# Fitting a nanobody to an ABM domain-containing protein

The target is an ABM domain-containing protein: MAITINIYYSGTNGGAREFAKEMIASGIVEAIRAEKGNSRYEYFFPMDDEETVLLIDSWTDQEALDKHHASPMMTRITELREKYDLHMKVERYVSDVTDPLTKDAAFIRK

The starting binder is a nanobody: QVQLQESGGGLVQAGGSLRLSCAASGSLSDDYVMGWYRQAPGKQREFVAISSDDRTRYAGSVKGRFTISRDNAKNTVYLQMNSLEPEDTAVYYCNVIDKADDYWGQGTQVTVSA

Modelled complex:
């Protein structure tokens, strides 16, 4: 069952956005995207909160996520979280495979 | 224990090409990830390219000019570098991530003259 983790990073003085920039420039994001079972690893900026960055982090199953948590990537990530003194709110979701979005189709512009 | 051996660095004129190799000795799982990083004088080490079994990804500054490829039978990754620019001058490091293990090579110098 596919899993999505939303991580809201909170910082000060622009630290969360600088963290996201360094995650990209250092190659950690691309290394995570190359991990087996990663289906998304993408940063977003809230329009009205300059001190928050959202990560959308998706995996094909729990086994893939567990391997990621055991990898040396987590050490690299943790070092950057500490460098920028970030704090996190985490939300976990599983895909609803029983909803094909047919009820929403009339509202979706293509 | 895994050891990495980089090769293929050297001096080349701008617009030229080089091919880097990184051979891993020792036991790797089927799921290892291999890639290239570089460090120019006075700068931090930066990502260049990475390859897993079914994926390749590139830094924006090298996309379209560099190609990573992999020979799983030899546990070797290659970096084909075309259209080289003086800004590509750096020590290039091989990196392998295999489960909880993080291996780095000693680096190979690439120098691109104007």
């Amino acid at each position: 069952m596919a899993i999505t983790i939303n991580i809201y990073y909170s910082g000060t003085n622009g630290g969360a956005r600088e963290f996201a920039k360094e995650m990209i420039a250092s190659g950690i994001v691309e290394a995570i995207r190359a991990e087996k079972g990663n289906s998304r690893y993408e940063y977003f900026f809230p329009m009205d909160d300059e001190e928050t960055v959202l990560l959308i982090d998706s995996w094909t199953d729990q086994e893939a996520l567990d391997k990621h948590h055991a990898s040396p990537m987590m050490t690299r990530i943790t070092e950057l979280r500490e460098k920028y003194d970030l704090h996190m709110k985490v939300e976990r979701y599983v895909s609803d495979v029983t909803d094909p979005l047919t009820k929403d189709a009339a509202f979706i512009r293509k | 224990q895994v050891q990495l051996q980089e090769s293929g660095g050297g001096l080349v004129q701008a617009g030229g090409s080089l091919r880097l190799s990184c051979a891993a000795s020792g036991s790797l799982s089927d799921d290892y990830v291999m890639g290239w990083y570089r460090q120019a004088p006075g700068k931090q080490r930066e990502f260049v390219a990475i390859s897993s079994d079914d994926r390749t990804r590139y830094a924006g500054s090298v996309k379209g000019r560099f190609t990573i490829s992999r020979d799983n039978a030899k546990n070797t990754v290659y970096l084909q570098m075309n259209s080289l620019e003086p800004e590509d001058t750096a020590v290039y490091y091989c990196n392998v991530i295999d489960k909880a293990d993080d291996y780095w090579g000693q680096g190979t110098q690439v120098t691109v003259s104007a």

The site takes in two helical stretches of the target, roughly Ala25 to Ala34 and Lys67 to Arg76, along with the loop from Glu35 to Asn38. The nanobody's CDR2 meets the first stretch and the loop, while CDR1 and CDR3 reach the second. Numbering is sequential along each chain, not by an antibody scheme.

All structures and binding effects here are computed, and none is measured. Each round mutates the parent sequence, meaning the best binder so far.

## The charged contacts and the CDR3 loop

Q: Round 1 combines Asp31Gln, Arg55Phe and Asp102Glu. The two aspartates form salt bridges with target Lys67 and Arg76 respectively, and Arg55 hydrogen-bonds to the target backbone at Arg33, Glu35 and Asn38. What happens to binding?

A: It likely goes down, and no reliable pose emerges. Phenylalanine cannot donate arginine's hydrogen bonds and glutamine lacks aspartate's charge, but the blame cannot be divided.

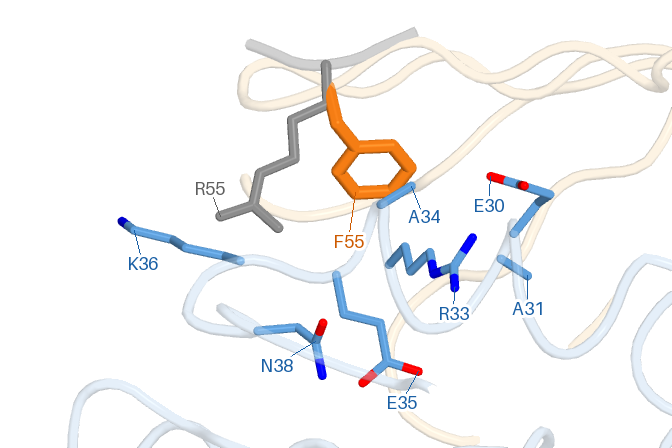
Arg55Phe, laid onto the parent's pose near target Arg33 to Lys36 and Asn38, with the old side chain gray, the new one orange and target residues blue. The close-ups each come from a single predicted structure, whose polar contacts are dashed; only those that persist from model to model count as bonds in the text.

Q: Round 2 pairs Arg55Ser, at the same backbone-binding position, with Asn95Asp, where the asparagine only grazes target Arg76. Would I regret ordering it?

A: Probably: predicted binding gets worse, again without a dependable pose. Serine may be too short to replace arginine, though the added charge at 95 could also matter.

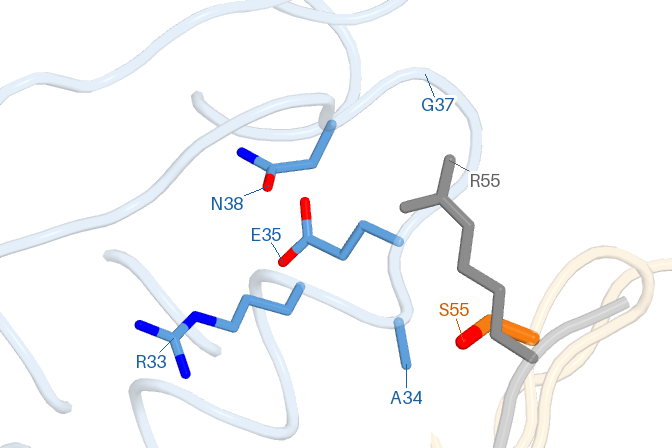
Arg55Ser beside target Arg33, Ala34, Glu35 and Asn38.

Q: Round 3 makes Asp101Gly in CDR3, where the aspartate just brushes target Pro72. How does predicted affinity change?

A: It rises, and this becomes the parent sequence. Glycine hardly touches Pro72 either, but binder Asn95 now hydrogen-bonds to target Arg76 and binder Ile97 packs against it, while binder Asp102 leaves Pro72. The benefit seems indirect, perhaps because glycine lets the loop settle differently.

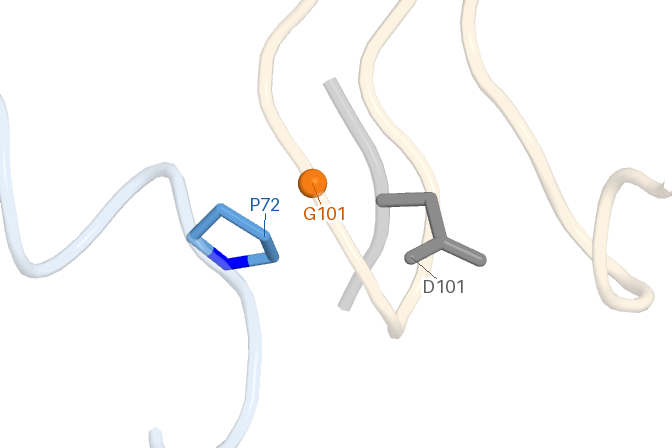
Asp101Gly near target Pro72.

Q: Round 4 tries Asp54Ala, Arg55Lys and Arg57Leu in CDR2. Asp54 grazes target Ala34, Arg55 holds the target backbone, and Arg57 forms a salt bridge with target Glu30. What is the net effect?

A: A net loss in predicted binding, with a shifted pose. Lys55 keeps the backbone hydrogen bonds and Ala54 rests on target Lys36. Leu57 still packs on target Arg33 and Ala34 but cannot pair with Glu30, which plausibly contributes to the loss.

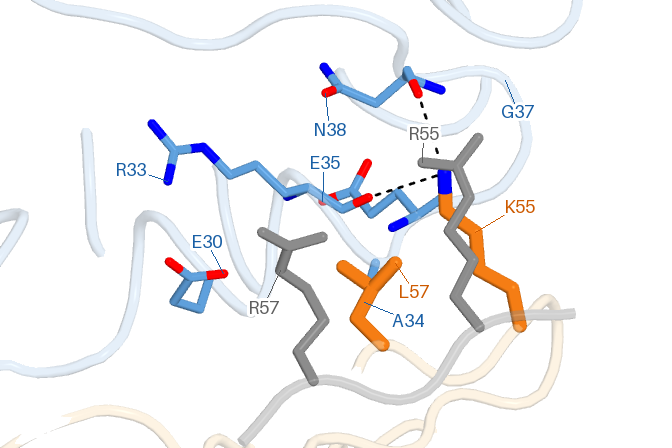
Arg55Lys and Arg57Leu facing target Glu30, Arg33, Ala34, Glu35 and Asn38.

Q: Round 5 makes Gly101Leu, where the glycine lies at the fringe of target Pro72. Does it cost any binding?

A: Yes, a great deal in the prediction, and the pose becomes uncertain. Leucine might seem a natural partner for a proline ring, but this loop may need glycine's small size or backbone freedom.

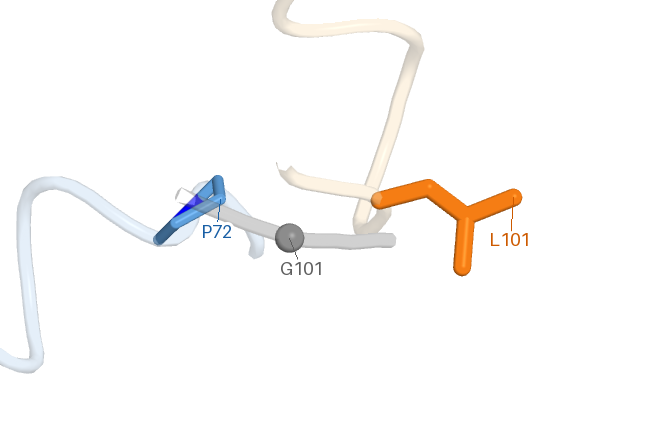
Gly101Leu near target Pro72.

Q: Round 6 combines Asp54Pro and Gly101Phe, replacing residues that only skim target Ala34 and Pro72, respectively. What happens to binding?

A: It likely drops sharply, with no trustworthy pose. A large ring at 101 fits the leucine result, although proline could also distort CDR2.

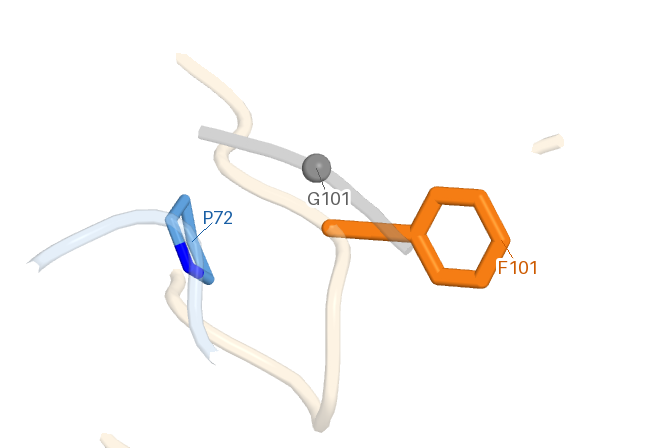
Gly101Phe near target Pro72.

## The helix face and the surface around Pro72

Q: Round 7 pairs Ser52Thr with Asp102Gly. Ser52 packs on target Ala34 and hydrogen-bonds to its backbone, and Asp102 has the salt bridge to target Arg76. Is this an order to regret?

A: No, predicted binding improves greatly, and both mutations enter the parent sequence. Thr52 keeps serine's contacts, while Gly102 gives up the salt bridge. The pose shifts: binder Asp31 and Val33 pack on target Pro72 and Met73, and framework Tyr37 hydrogen-bonds to the backbone of target Gly27. The new seating may be worth more than the ion pair, though neither mutation is tested alone.

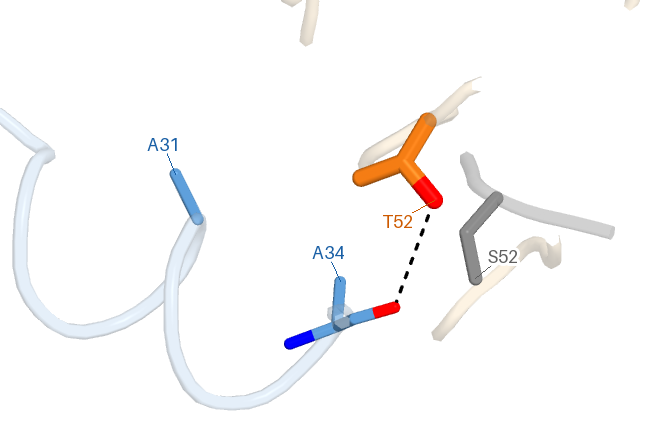
Ser52Thr beside target Ala31 and Ala34.

Q: Round 8 tries Asp31Met and Ile97Phe. Asp31 rests on target Pro72, and Ile97 nestles among target Gly27, Ile28, Pro72, Met73 and Arg76. How does predicted affinity respond?

A: It holds about steady, so the parent sequence stays. Met31 finds no lasting contact, and Phe97 keeps only Gly27, Ile28 and Met73. Binder Tyr32 picks up target Pro72 and Met73, which may offset the losses.

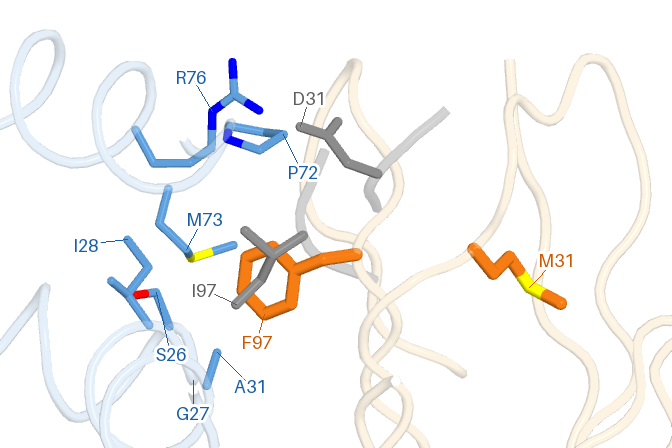
Ile97Phe and Asp31Met around target Gly27, Ile28, Pro72, Met73 and Arg76.

Q: Round 9 combines Asp53Glu, Gly101Asp and Gly102Gln. Asp53 has no stable target contact, and both glycines just brush target Arg76. What is the net effect?

A: A large predicted loss, without a convincing pose. Restoring Asp101 undoes round 3 and is a reasonable suspect, but the other mutations may contribute.

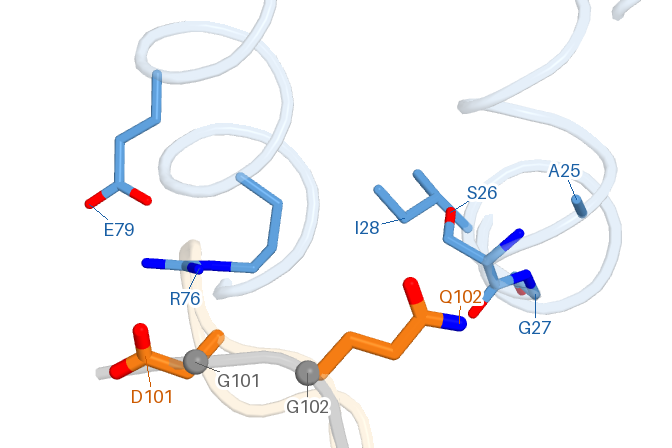
Gly102Gln and Gly101Asp, laid onto the parent's pose near target Ser26, Ile28, Arg76 and Glu79.

Q: Round 10 makes Ile97Tyr alone, replacing the side chain that spans both target stretches, from Gly27 and Ile28 to Pro72, Met73 and Arg76. Is there a cost in binding?

A: Yes, a heavy predicted one. Tyr97 hydrogen-bonds to the backbone of target Ser26 but loses Pro72 and Arg76, and binder Asp31, Val33 and Thr52 lose contacts too. Since phenylalanine is tolerated alongside Met31, the hydroxyl may be the trouble in this largely nonpolar patch.

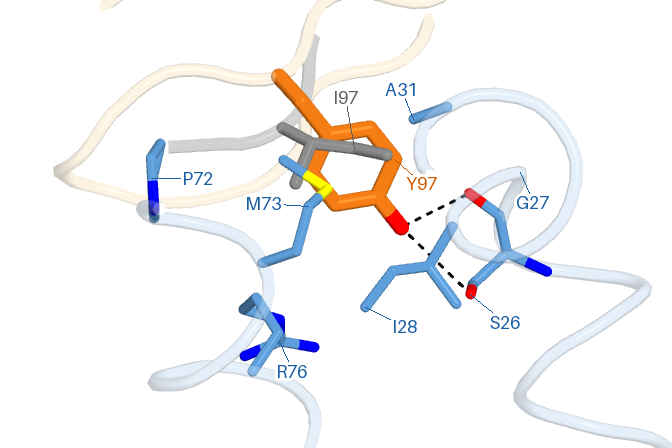
Ile97Tyr among target Ser26, Gly27, Ile28, Pro72, Met73 and Arg76.

## The contacts around Ala34 and Arg76

Q: Round 11 pairs Arg57Lys with Asp98Ile. Arg57 bridges to target Glu30 and lies against target Arg33 and Ala34, while Asp98 hydrogen-bonds through its backbone to target Arg76. What happens to binding?

A: It likely falls. Lys57 retains only the Ala34 contact, and Ile98 merely skims Pro72 and Arg76. Positive charge alone does not preserve the salt bridge here, perhaps because lysine lacks arginine's reach, though either mutation could explain the outcome.

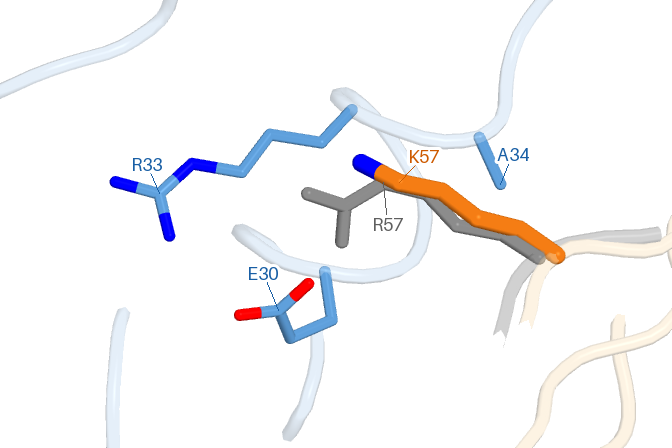
Arg57Lys beside target Glu30, Arg33 and Ala34.

Q: Round 12 makes Gly101Ala, adding a methyl group where glycine grazes target Arg76. Would I regret this one?

A: Probably, as modelled binding weakens. Ala101 makes no steady target contact, and binder Asp31, Val33 and Tyr37 lose interactions gained in round 7. That even alanine hurts suggests glycine matters for the loop's shape.

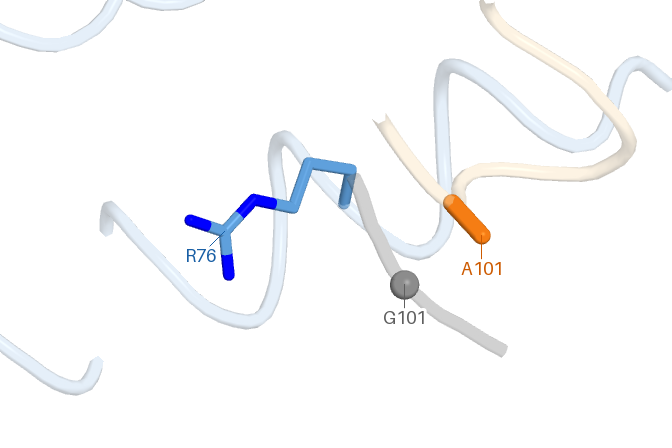
Gly101Ala near target Arg76.

Q: Round 13 tries Asp31Glu, Arg55Phe and Asp98Glu. Asp31 sits on target Pro72, Arg55 packs and hydrogen-bonds at target Ala34, and the backbone of Asp98 bonds to target Arg76. Which way does predicted affinity move?

A: It falls. Glu31 keeps Pro72, but Phe55 trades its hydrogen bond for packing on target Glu35 and Lys36, and Glu98 barely reaches Arg76. Either lost hydrogen bond could be responsible.

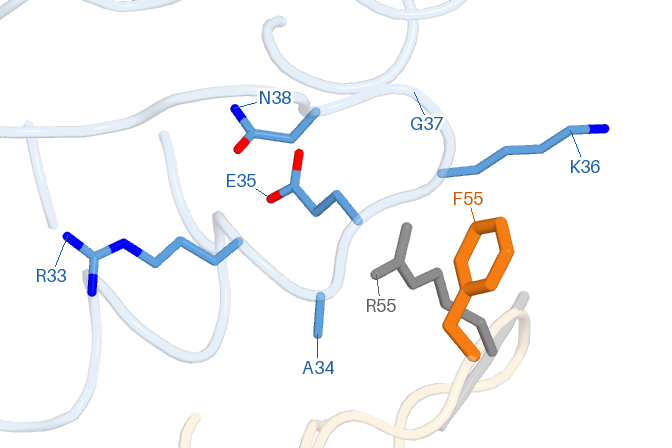
Arg55Phe beside target Ala34, Glu35 and Lys36.

Q: Round 14 combines Asp98Ser, Ala100Lys and Gly102Asn in CDR3. Asp98 has its backbone bond to target Arg76, which the other two only brush. What is the net effect?

A: A net gain in predicted binding, and all three join the parent sequence. Ser98 preserves the backbone bond, while Lys100 makes little contact. Asn102 hydrogen-bonds to the backbone of target Ser26, and binder Lys99 to that of target Ala70. These new bonds may explain the gain, but no single mutation can be credited.

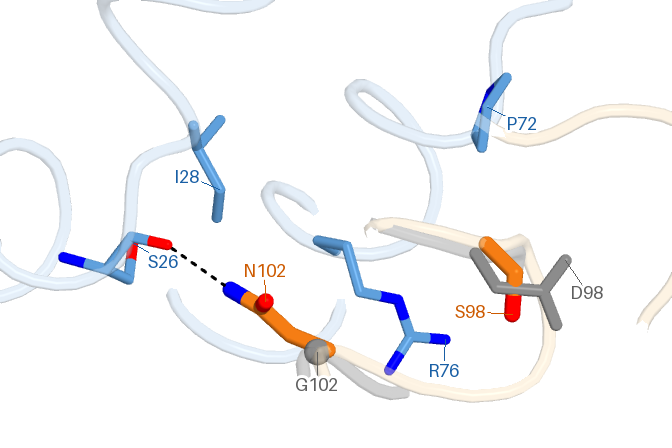
Asp98Ser and Gly102Asn near target Ser26, Ile28, Pro72 and Arg76.

## The CDR2 arginines and CDR1

Q: Round 15 makes Arg55Trp alone. In this parent sequence, Arg55 hydrogen-bonds to the target backbone at Arg33, Ala34, Glu35 and Asn38. Does the swap cost any binding?

A: Yes, the prediction is weaker. Trp55 packs on target Lys36 and keeps only the Ala34 hydrogen bond, while binder Arg57 loses its salt bridge. Backbone carbonyls exposed at the end of a helix suit a positive hydrogen-bond donor, a role tryptophan probably fills poorly.

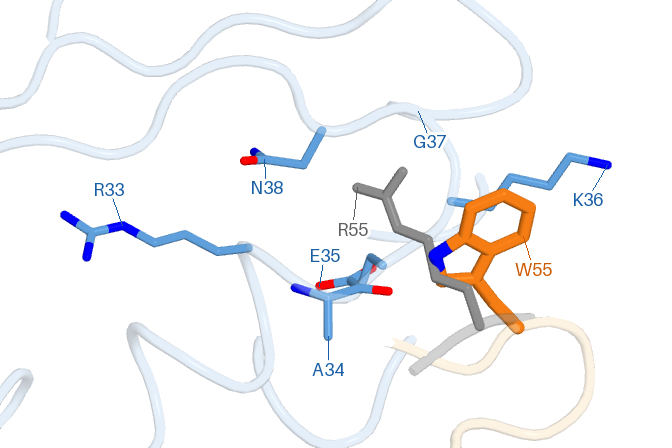
Arg55Trp beside target Arg33 to Asn38.

Q: Round 16 pairs Arg55Phe with Arg57Leu, replacing the arginines that hold the target backbone around Ala34 and the charge of target Glu30. What happens to binding?

A: It likely goes far down, and the pose moves. Phe55 packs on target Ala31, Ala34 and Glu35, and Leu57 on target Glu30 and Ala31. Framework Tyr37 and Arg45 also lose their original backbone bonds. Nonpolar packing appears a poor substitute for the arginines' polar contacts.

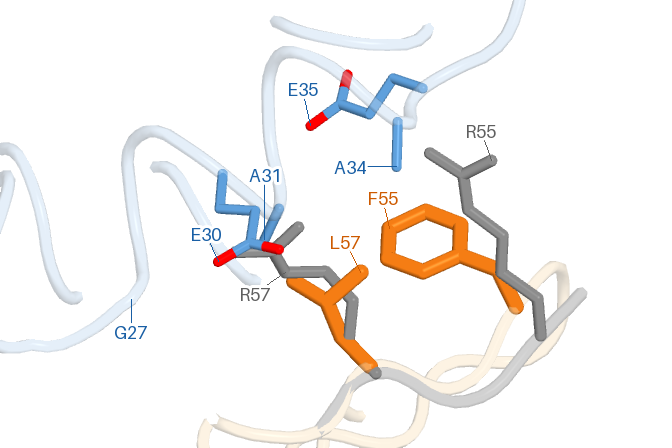
Arg55Phe and Arg57Leu near target Glu30, Ala31, Ala34 and Glu35, with the old binder laid onto the new pose.

Q: Round 17 makes Ser29Thr in CDR1, where serine has no persistent target contact. Would I regret ordering it?

A: Not really: predicted binding is about unchanged, and the parent sequence stays. Threonine also stays clear of the target, so its extra methyl probably has little to affect.

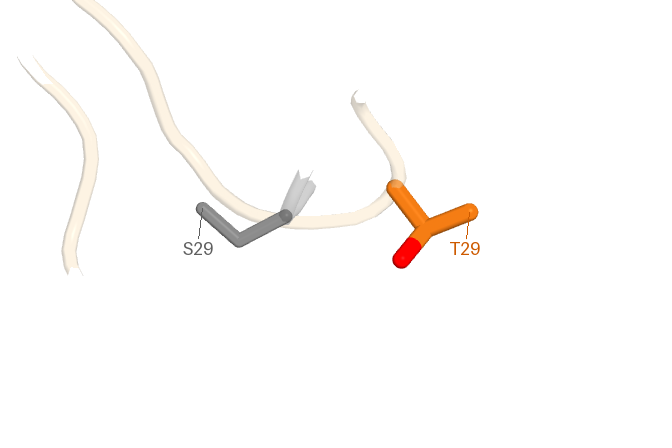
Ser29Thr, with no target residue close enough to be drawn.

## The whole interface

The best design comes from round 14 and differs from the start by Ser52Thr, Asp98Ser, Ala100Lys, Asp101Gly and Asp102Asn. It is predicted to bind far better, with a confidently modelled interface.

Its sequence is: QVQLQESGGGLVQAGGSLRLSCAASGSLSDDYVMGWYRQAPGKQREFVAISTDDRTRYAGSVKGRFTISRDNAKNTVYLQMNSLEPEDTAVYYCNVISKKGNYWGQGTQVTVSA

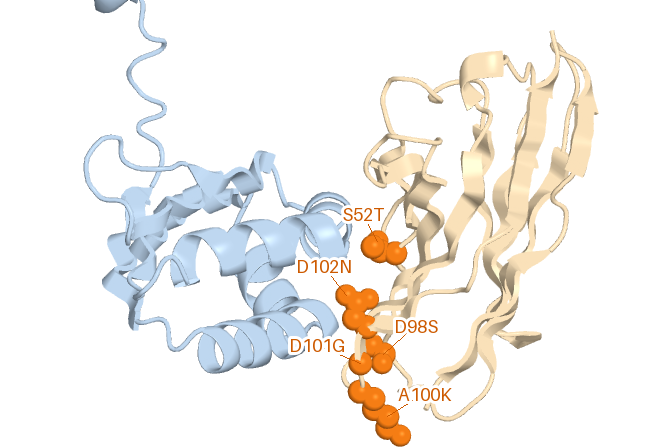
The final complex, with the target pale blue, the binder pale orange and side chains that differ from the start as orange spheres.

The predictions favor a binder that engages the target's exposed backbone. In CDR2, that means arginine at 55 for the helix end around target Ala34, with threonine at 52 beside it. Arginine at 57 pairs with target Glu30. Every variant replacing either arginine fares worse, though only Arg55Trp is tested alone. Framework Tyr37 and Arg45 add backbone bonds to target Gly27 and Ala25.

In CDR3, the predictions favor a nonpolar side chain at 97, with isoleucine against target Ile28, Pro72 and Met73, and binder Asp31 and Val33 covering the same patch. Glycine is preferred at 101. Position 102 does well as glycine or asparagine in the combinations tried, so its salt bridge to target Arg76 looks dispensable. The backbones of Ser98 and Lys99 hold that arginine instead.

The modelled results argue against any side chain at 101, tyrosine at 97, and trading the CDR2 arginines for aromatic or aliphatic residues.